# Side-chain edits in a minibinder against a DUF86 protein

The target is a DUF86 domain-containing protein from Campylobacterales.

Target sequence: MEILPKLKQLEENIKILEELKQEMQAEDIAANKRYEWELRYGFFESIQIMIDVSCKVTNHFNLGKPQNYRECIELLARFKYLNKVNTPRYIAMIGLGNLLIHEYTTIDTKKLYNFLNSINDFKNFISEIRENISE

Starting minibinder: GITDDDIRRAVLRGLDELRVPRANVTEEAVAAVVRAFRSFVDDFGFEGDELARVLLPSPDFRKYFQ

Co-folded model of the target and the binder:
């Protein structure tokens, strides 16, 4: 199953996001457009990786026929590859990806800074997948 | 702060804007969307109406109301 390289990419992205969180405050994002670009793309790519892994695991274990990205995550929770308690957070992160694409001109720097609160959600996702894809 | 009922009302306003048939607007579907919107409101500071405007048309949320 080829998801392990994807999980490694996500771990690398998380490390970069953690470094950004340590380097800056919300005010720094407004003053430095490079921070804004790094955060926006870093979050977007990380969300895309989470979605890709979720749907790949769903397909690999033949858990169902999801009709959208949300259903990939719901199937993983149903079959205990993801913790059901965290599932609403993961579904919210799919929505965040949509907001980054469609509303990036209306996402202010405080909202963008608050997306760093999702770092732990990515860590939980990785941990749950790694623990539960072992045959 | 912002209650689940506040979010629910924003979702219903958004569905009206999208002209979603009332037969497709179930309590279960609305509740599921409200749960998904909680993190955006609580953690990220979004408002219910802006979430409804952007997210309800998207494939992952549109399917609740089909």
């Amino acid at each position: 199953m080829e998801i392990l390289p994807k999980l490694k990419q996500l771990e690398e992205n998380i490390k970069i996001l953690e470094e950004l969180k340590q380097e800056m405050q919300a005010e720094d994002i407004a003053a430095n457009k490079r921070y804004e670009w790094e955060l926006r793309y870093g979050f977007f790519e990380s969300i895309q990786i989470m979605i890709d892994v979720s749907c790949k695991v769903t397909n690999h274990f033949n858990l169902g026929k999801p009709q959208n990205y949300r259903e990939c995550i719901e199937l993983l929770a149903r079959f205990k590859y993801l913790n059901k308690v965290n599932t609403p957070r993961y579904i919210a992160m799919i929505g965040l990806g949509n907001l980054l694409i469609h509303e990036y001109t209306t996402i202010d720097t405080k909202k963008l800074y608050n997306f760093l609160n999702s770092i732990n959600d990515f860590k939980n996702f990785i941990s749950e997948i790694r623990e539960n894809i072992s045959e | 702060g912002i209650t689940d009922d506040d979010i629910r009302r924003a979702v219903l306003r958004g569905l009206d804007e999208l002209r979603v048939p009332r037969a497709n607007v179930t309590e279960e579907a609305v509740a599921a969307v409200v749960r998904a919107f909680r993190s955006f409101v609580d953690d990220f500071g979004f408002e219910g109406d802006e979430l409804a405007r952007v997210l309800l048309p998207s494939p992952d949320f549109r399917k609740y109301f089909q």

Every structure and outcome here comes from computational prediction, with nothing measured at the bench.

1. Changing binder Leu51 to Lys is predicted to weaken binding, so the starting design remains the parent sequence. Leu51, in helix 3, only grazes target Leu99, yet the lysine variant cannot be placed reliably on the target. A charge may be unwelcome here or may disturb the binder's own packing; so light a contact cannot settle the cause.

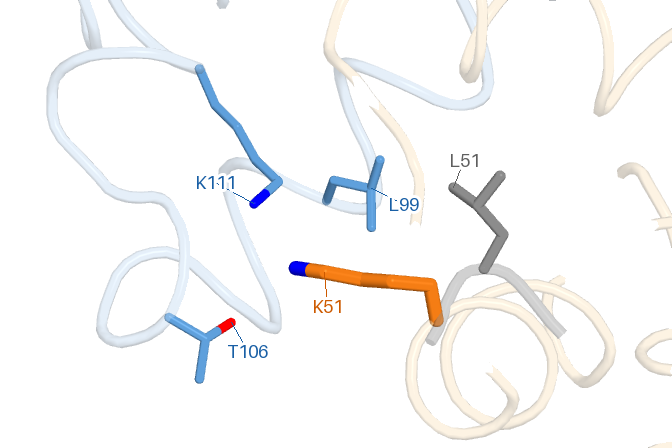
Leu51 to Lys, overlaid on the parent's pose, with the old side chain gray, the new one orange, and target Leu99, Thr106 and Lys111 blue. Dashes in these pictures mark polar contacts in a single prediction; the discussion ignores those that don't recur across predictions.

2. With Phe40 to Met, in binder helix 2, the modelled interaction gets much stronger. The ring lies against target Ala92, Gly95, Leu96 and Leu99. Methionine keeps only Ala92 and Leu96, while binder Phe61 gains contact with target Gly95. A flexible nonpolar chain may let the helices seat better than a rigid ring does. This variant becomes the parent sequence.

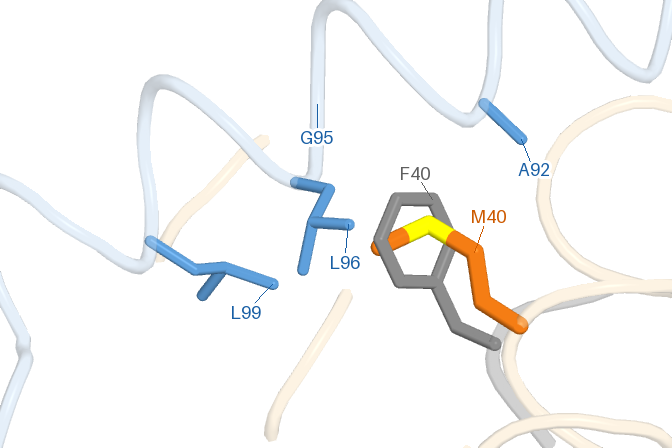
Phe40 to Met, beside target Ala92, Gly95, Leu96 and Leu99.

3. Phe44 to Tyr, also in binder helix 2, is expected to help. Tyrosine preserves the ring's contacts with target Asn114, Phe115 and Ser118 and adds Leu96. A ring tipped with a hydroxyl plausibly suits this mix of nonpolar and polar neighbours. The edit is carried forward.

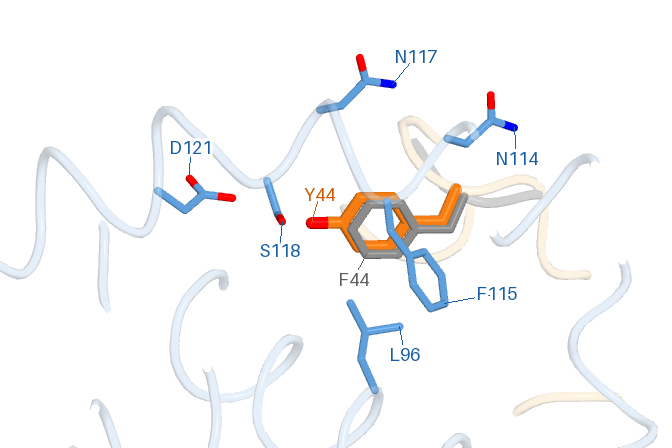
Phe44 to Tyr, with target Leu96, Asn114, Phe115 and Ser118.

4. The variant with Asp60 to Ala, in binder helix 4, scores far below the parent sequence and is dropped. Aspartate hydrogen-bonds to the backbone of target Tyr69 and Arg70 and rests against both residues and Ile94. Alanine retains only the bond from its own backbone to Arg70, which suggests that the aspartate side chain is an anchor.

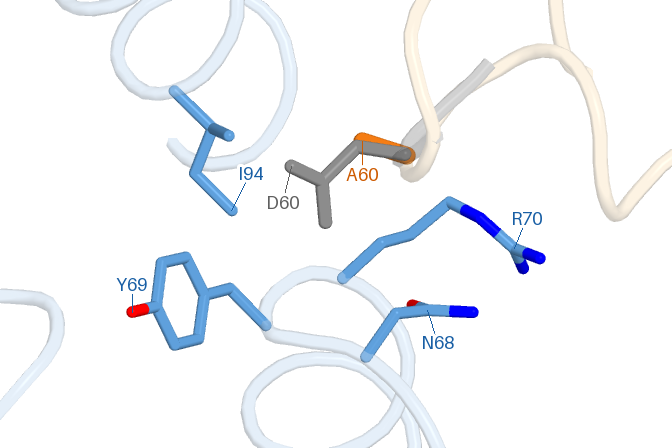
Asp60 to Ala, near target Tyr69, Arg70 and Ile94.

5. Tyr64 to Leu, in binder helix 4, leaves predicted binding about the same, and the parent sequence stands. Leucine still leans on target Arg70 but gives up tyrosine's hydrogen bond to target Glu74. A new bond between binder Lys63 and target Gln67 may compensate. Binder Phe61 also leaves target Gly95, so that loss need not be costly.

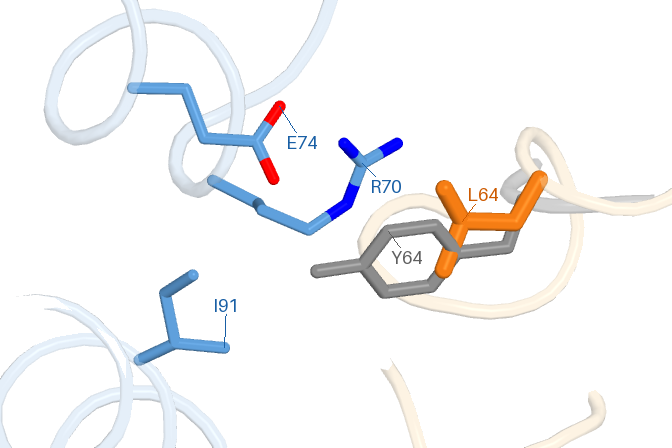
Tyr64 to Leu, alongside target Arg70, Glu74 and Ile91.

6. Together, Asp60 to Gln and Phe61 to Tyr are predicted to weaken binding greatly, and neither is kept. In the parent sequence, these helix 4 neighbours hold the target backbone at Tyr69 and Arg70 and cover target Ile91 and Gly95, respectively. The variant has no dependable bound arrangement, and the two effects cannot be separated here.

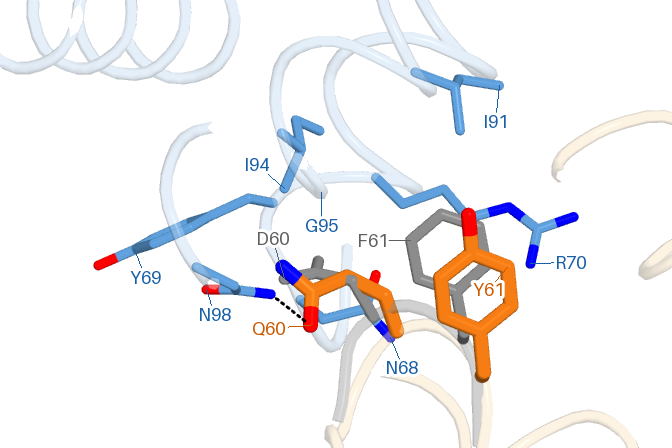
Asp60 to Gln and Phe61 to Tyr, with target Tyr69, Arg70, Ile91, Ile94 and Gly95.

7. Phe46 to Trp, in the binder loop after helix 2, is expected to hurt badly. Phenylalanine touches target Leu96, Leu99, Lys111 and Phe115. Tryptophan keeps Leu99 and Lys111 and reaches Ile107, but loses Leu96 and Phe115. The larger ring probably cannot sit in the same place. Although binder Tyr44 gains contact with target Asn117, the edit is discarded.

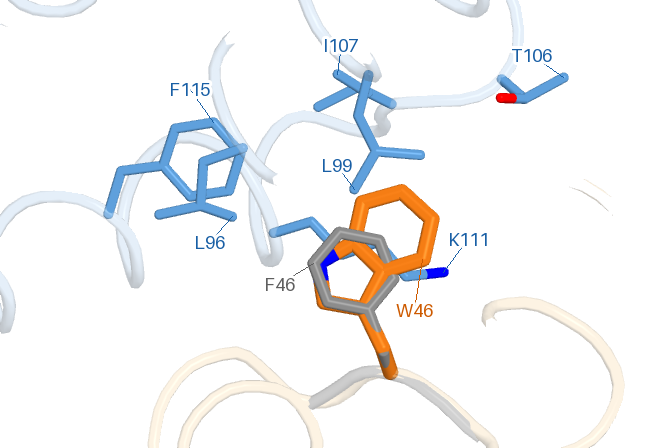
Phe46 to Trp, among target Leu96, Leu99, Ile107, Lys111 and Phe115.

8. A variant combining Leu55 to His with Phe61 to Asp is predicted to bind far worse and is set aside. Binder Leu55, in helix 3, normally lies across target Gly95, Asn98 and Leu99, next to the patch under binder Phe61. No convincing complex emerges. Making both nonpolar contacts polar is a likely cause, though each edit's share is unknown.

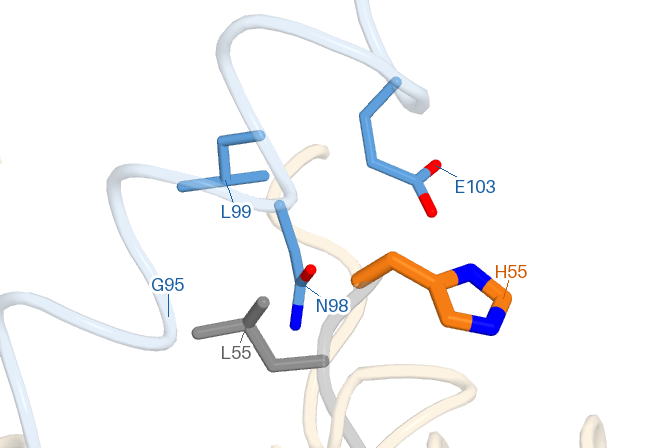
Leu55 to His, facing target Gly95, Asn98, Leu99 and Glu103.

9. With Asp43 to Arg, in binder helix 2, the modelled interaction gets much weaker. Aspartate forms a salt bridge with target Arg89, whereas arginine brings a like charge close to it. The new side chain does pair with target Asp121 and bond to the backbone of target Asn117, and other hydrogen bonds appear elsewhere. Trading attraction for repulsion at Arg89 seems to outweigh these gains, so Asp43 stays.

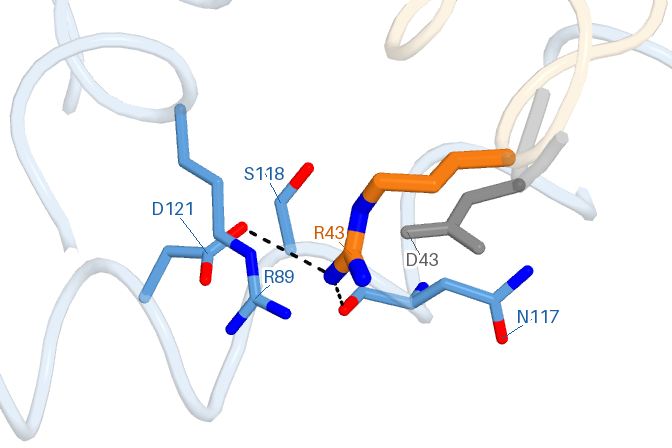
Asp43 to Arg, with target Arg89, Asn117, Ser118 and Asp121.

10. Changing binder Tyr44 to Arg is predicted to weaken binding sharply, and tyrosine is retained. Its ring sits against target Leu96, Asn114, Phe115 and Ser118, while the arginine variant finds no trustworthy placement. A flexible, charged chain is probably a poor substitute for an aromatic face on this partly nonpolar surface.

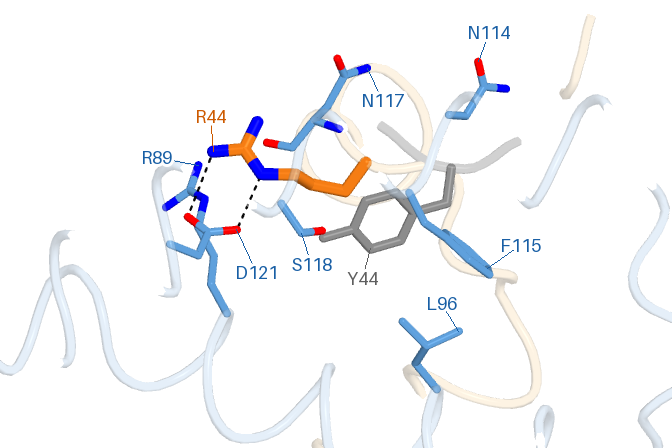
Tyr44 to Arg, near target Arg89, Leu96, Asn114, Phe115 and Ser118.

11. Lys63 to Ile, in binder helix 4, scores far below the parent sequence and is not adopted. Both side chains merely brush target Gln67, Asn68 and Arg70, so the contacts do not explain the drop.

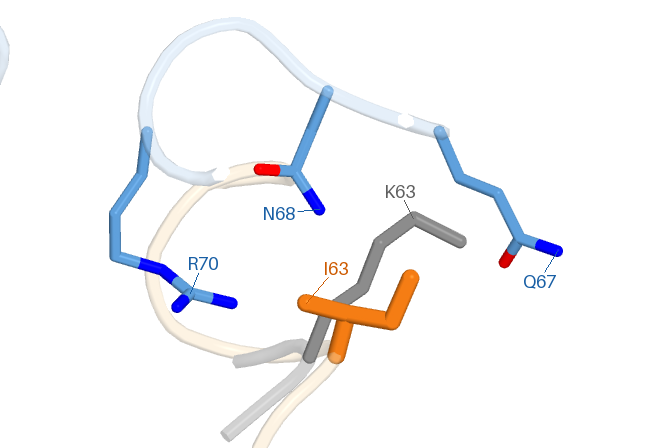
Lys63 to Ile, beside target Gln67, Asn68 and Arg70.

12. Pairing Tyr44 to Thr with Tyr64 to Gln is expected to hurt considerably, so both binder tyrosines remain. Threonine keeps target Phe115 but no longer reaches Leu96, Asn114 or Ser118. Glutamine stays against target Arg70 without bonding to Glu74. Binder Phe46 also loses target Leu96, and binder Asp43 approaches the like charge of target Asp121. Thinner packing around position 44 may contribute, but neither edit is tested alone.

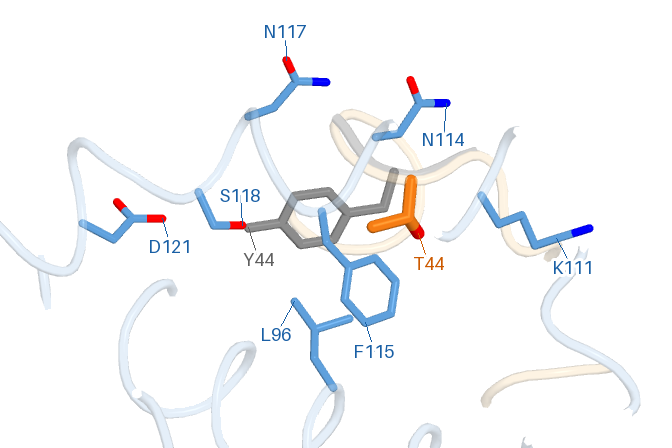
Tyr44 to Thr, with target Leu96, Asn114, Phe115 and Ser118.

13. With Leu55 to Gln, the binder is predicted to bind far worse, and the parent sequence is unchanged. Leucine covers target Gly95, Asn98 and Leu99; with glutamine, the binder's position becomes uncertain. Because the two side chains are broadly similar in size, polarity is the likelier problem.

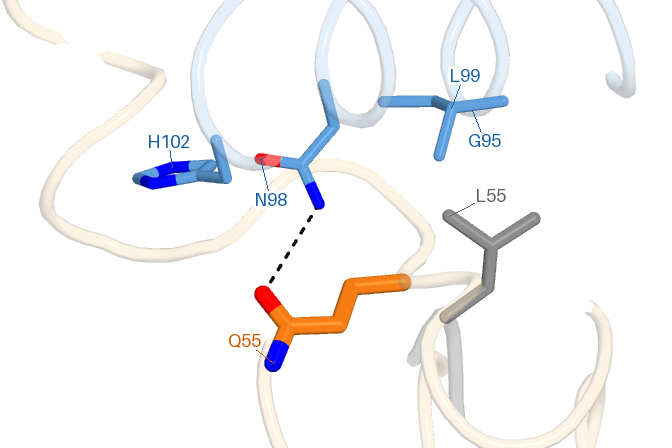
Leu55 to Gln, facing target Gly95, Asn98, Leu99 and His102.

14. The modelled interaction gets much weaker when binder Glu50 to Thr is combined with Tyr64 to Glu, and both are dropped. Threonine, in helix 3, loses the salt bridge to target Lys111 and only skims target Thr106. Binder Glu64 gains a salt bridge with target Arg70 but sits near the negative target Glu74. The lost pair, the new repulsion or both could be responsible.

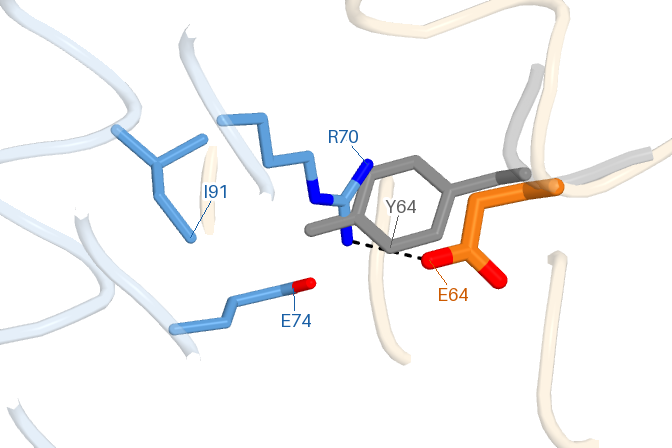
Tyr64 to Glu, alongside target Arg70, Glu74 and Ile91.

15. Glu50 to Asp alone is predicted to weaken binding greatly, so the binder keeps glutamate. The charge is preserved, but the salt bridge to target Lys111 disappears and aspartate makes no lasting contact with the target. Being one carbon shorter, it probably cannot reach its partner.

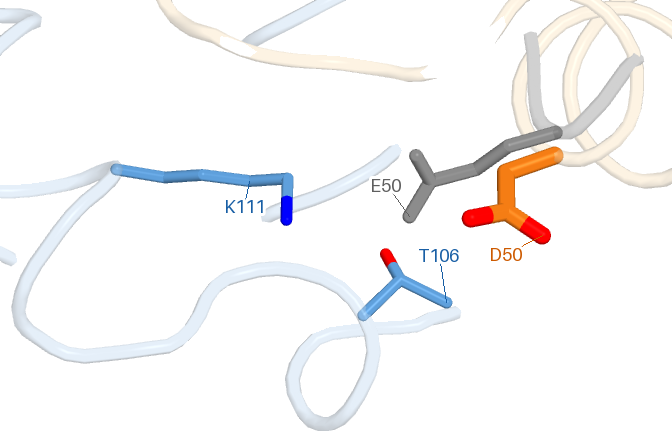
Glu50 to Asp, near target Thr106 and Lys111.

16. Binder Phe61 to Tyr, now on its own, scores far below the parent sequence and is rejected. Phenylalanine rests on target Ile91 and Gly95, whereas tyrosine holds no stable contact. Other contacts shift too, with binder Arg35 and Ala36 leaving target Pro88 and Ile91. The hydroxyl that is expected to help at position 44 may be hard to bury on this nonpolar patch.

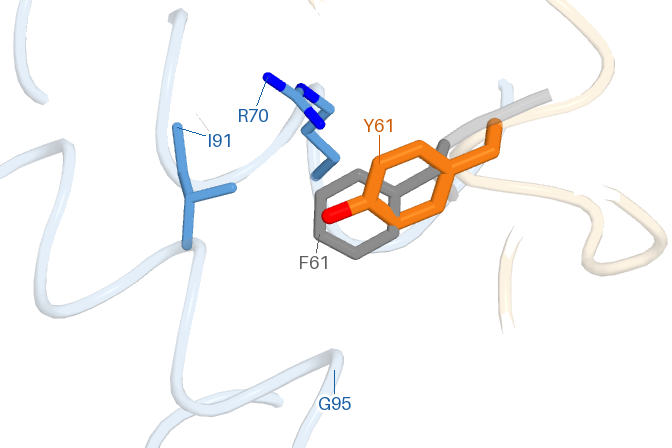
Phe61 to Tyr, with target Arg70, Ile91 and Gly95.

17. Ala36 to Val and Lys63 to Gly together are predicted to strengthen binding, and both enter the parent sequence. In binder helix 2, alanine touches only target Ile91, while valine adds Pro88 and Ala92. Gly63 hardly meets the target, but the backbone of nearby binder Pro59 gains a hydrogen bond to target Asn68. Binder Leu55 loses target Leu99 in this model. Fuller packing by valine is a plausible reason, though neither edit can be credited alone.

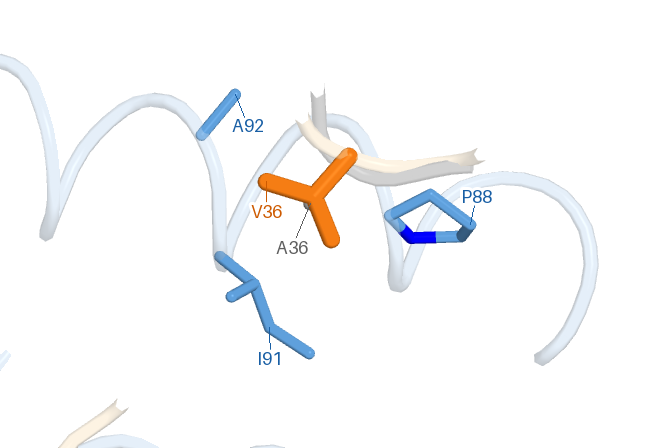
Ala36 to Val, beside target Pro88, Ile91 and Ala92.

18. With Ser39 to Ile, in helix 2, the binder is predicted to bind better, and the edit is kept. Serine scarcely reaches target Pro88, Arg89 and Ala92, while isoleucine settles against them. The larger nonpolar side chain seems to fill spare room, outweighing the lost contact between binder Arg35 and target Pro88.

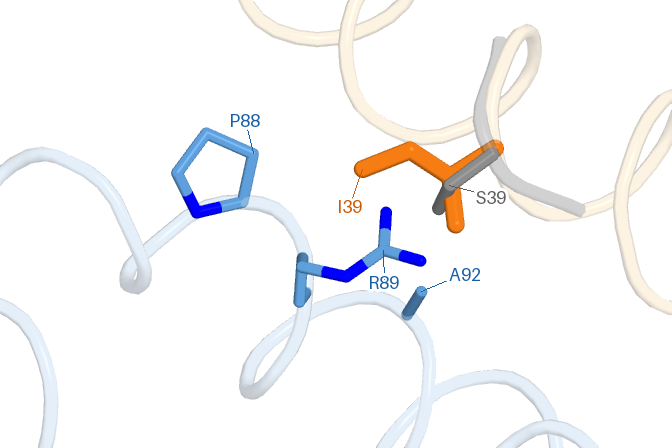
Ser39 to Ile, with target Pro88, Arg89 and Ala92.

The best design is variant 18, which carries Ala36 to Val, Ser39 to Ile, Phe40 to Met, Phe44 to Tyr and Lys63 to Gly. It is predicted to bind far better than the start, and its interface is modelled with confidence.

Final sequence: GITDDDIRRAVLRGLDELRVPRANVTEEAVAAVVRVFRIMVDDYGFEGDELARVLLPSPDFRGYFQ

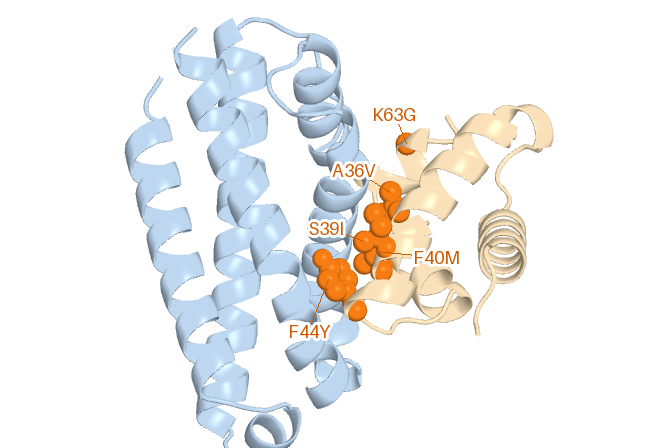
The final complex, with the target pale blue, the binder pale orange and the side chains that differ from the start as orange spheres.

Against this target, the predictions favor well-fitted nonpolar side chains along the target surface from Pro88 to Leu99. On the binder, that means Ile39, flexible Met40, Leu55 and Phe61, along with Val36, whose support comes only in combination with Gly63. Around target Phe115, they favor tyrosine at binder position 44 and phenylalanine at 46.

Among polar contacts, they favor binder Asp60 against the backbone of target Tyr69 and Arg70, binder Asp43 opposite target Arg89, and the full length of binder Glu50, which pairs with target Lys111 in an earlier parent sequence. Binder Arg53 and Val54 also meet target Glu103, but neither is varied. Binder position 64 accepts leucine about as well as tyrosine.

In the binder, the predictions argue against polar groups at 55 or 61, positive charge at 43, 44 or 51, a bulkier ring at 46, a shorter acid at 50, isoleucine at 63 and removal of the carboxylate at 60.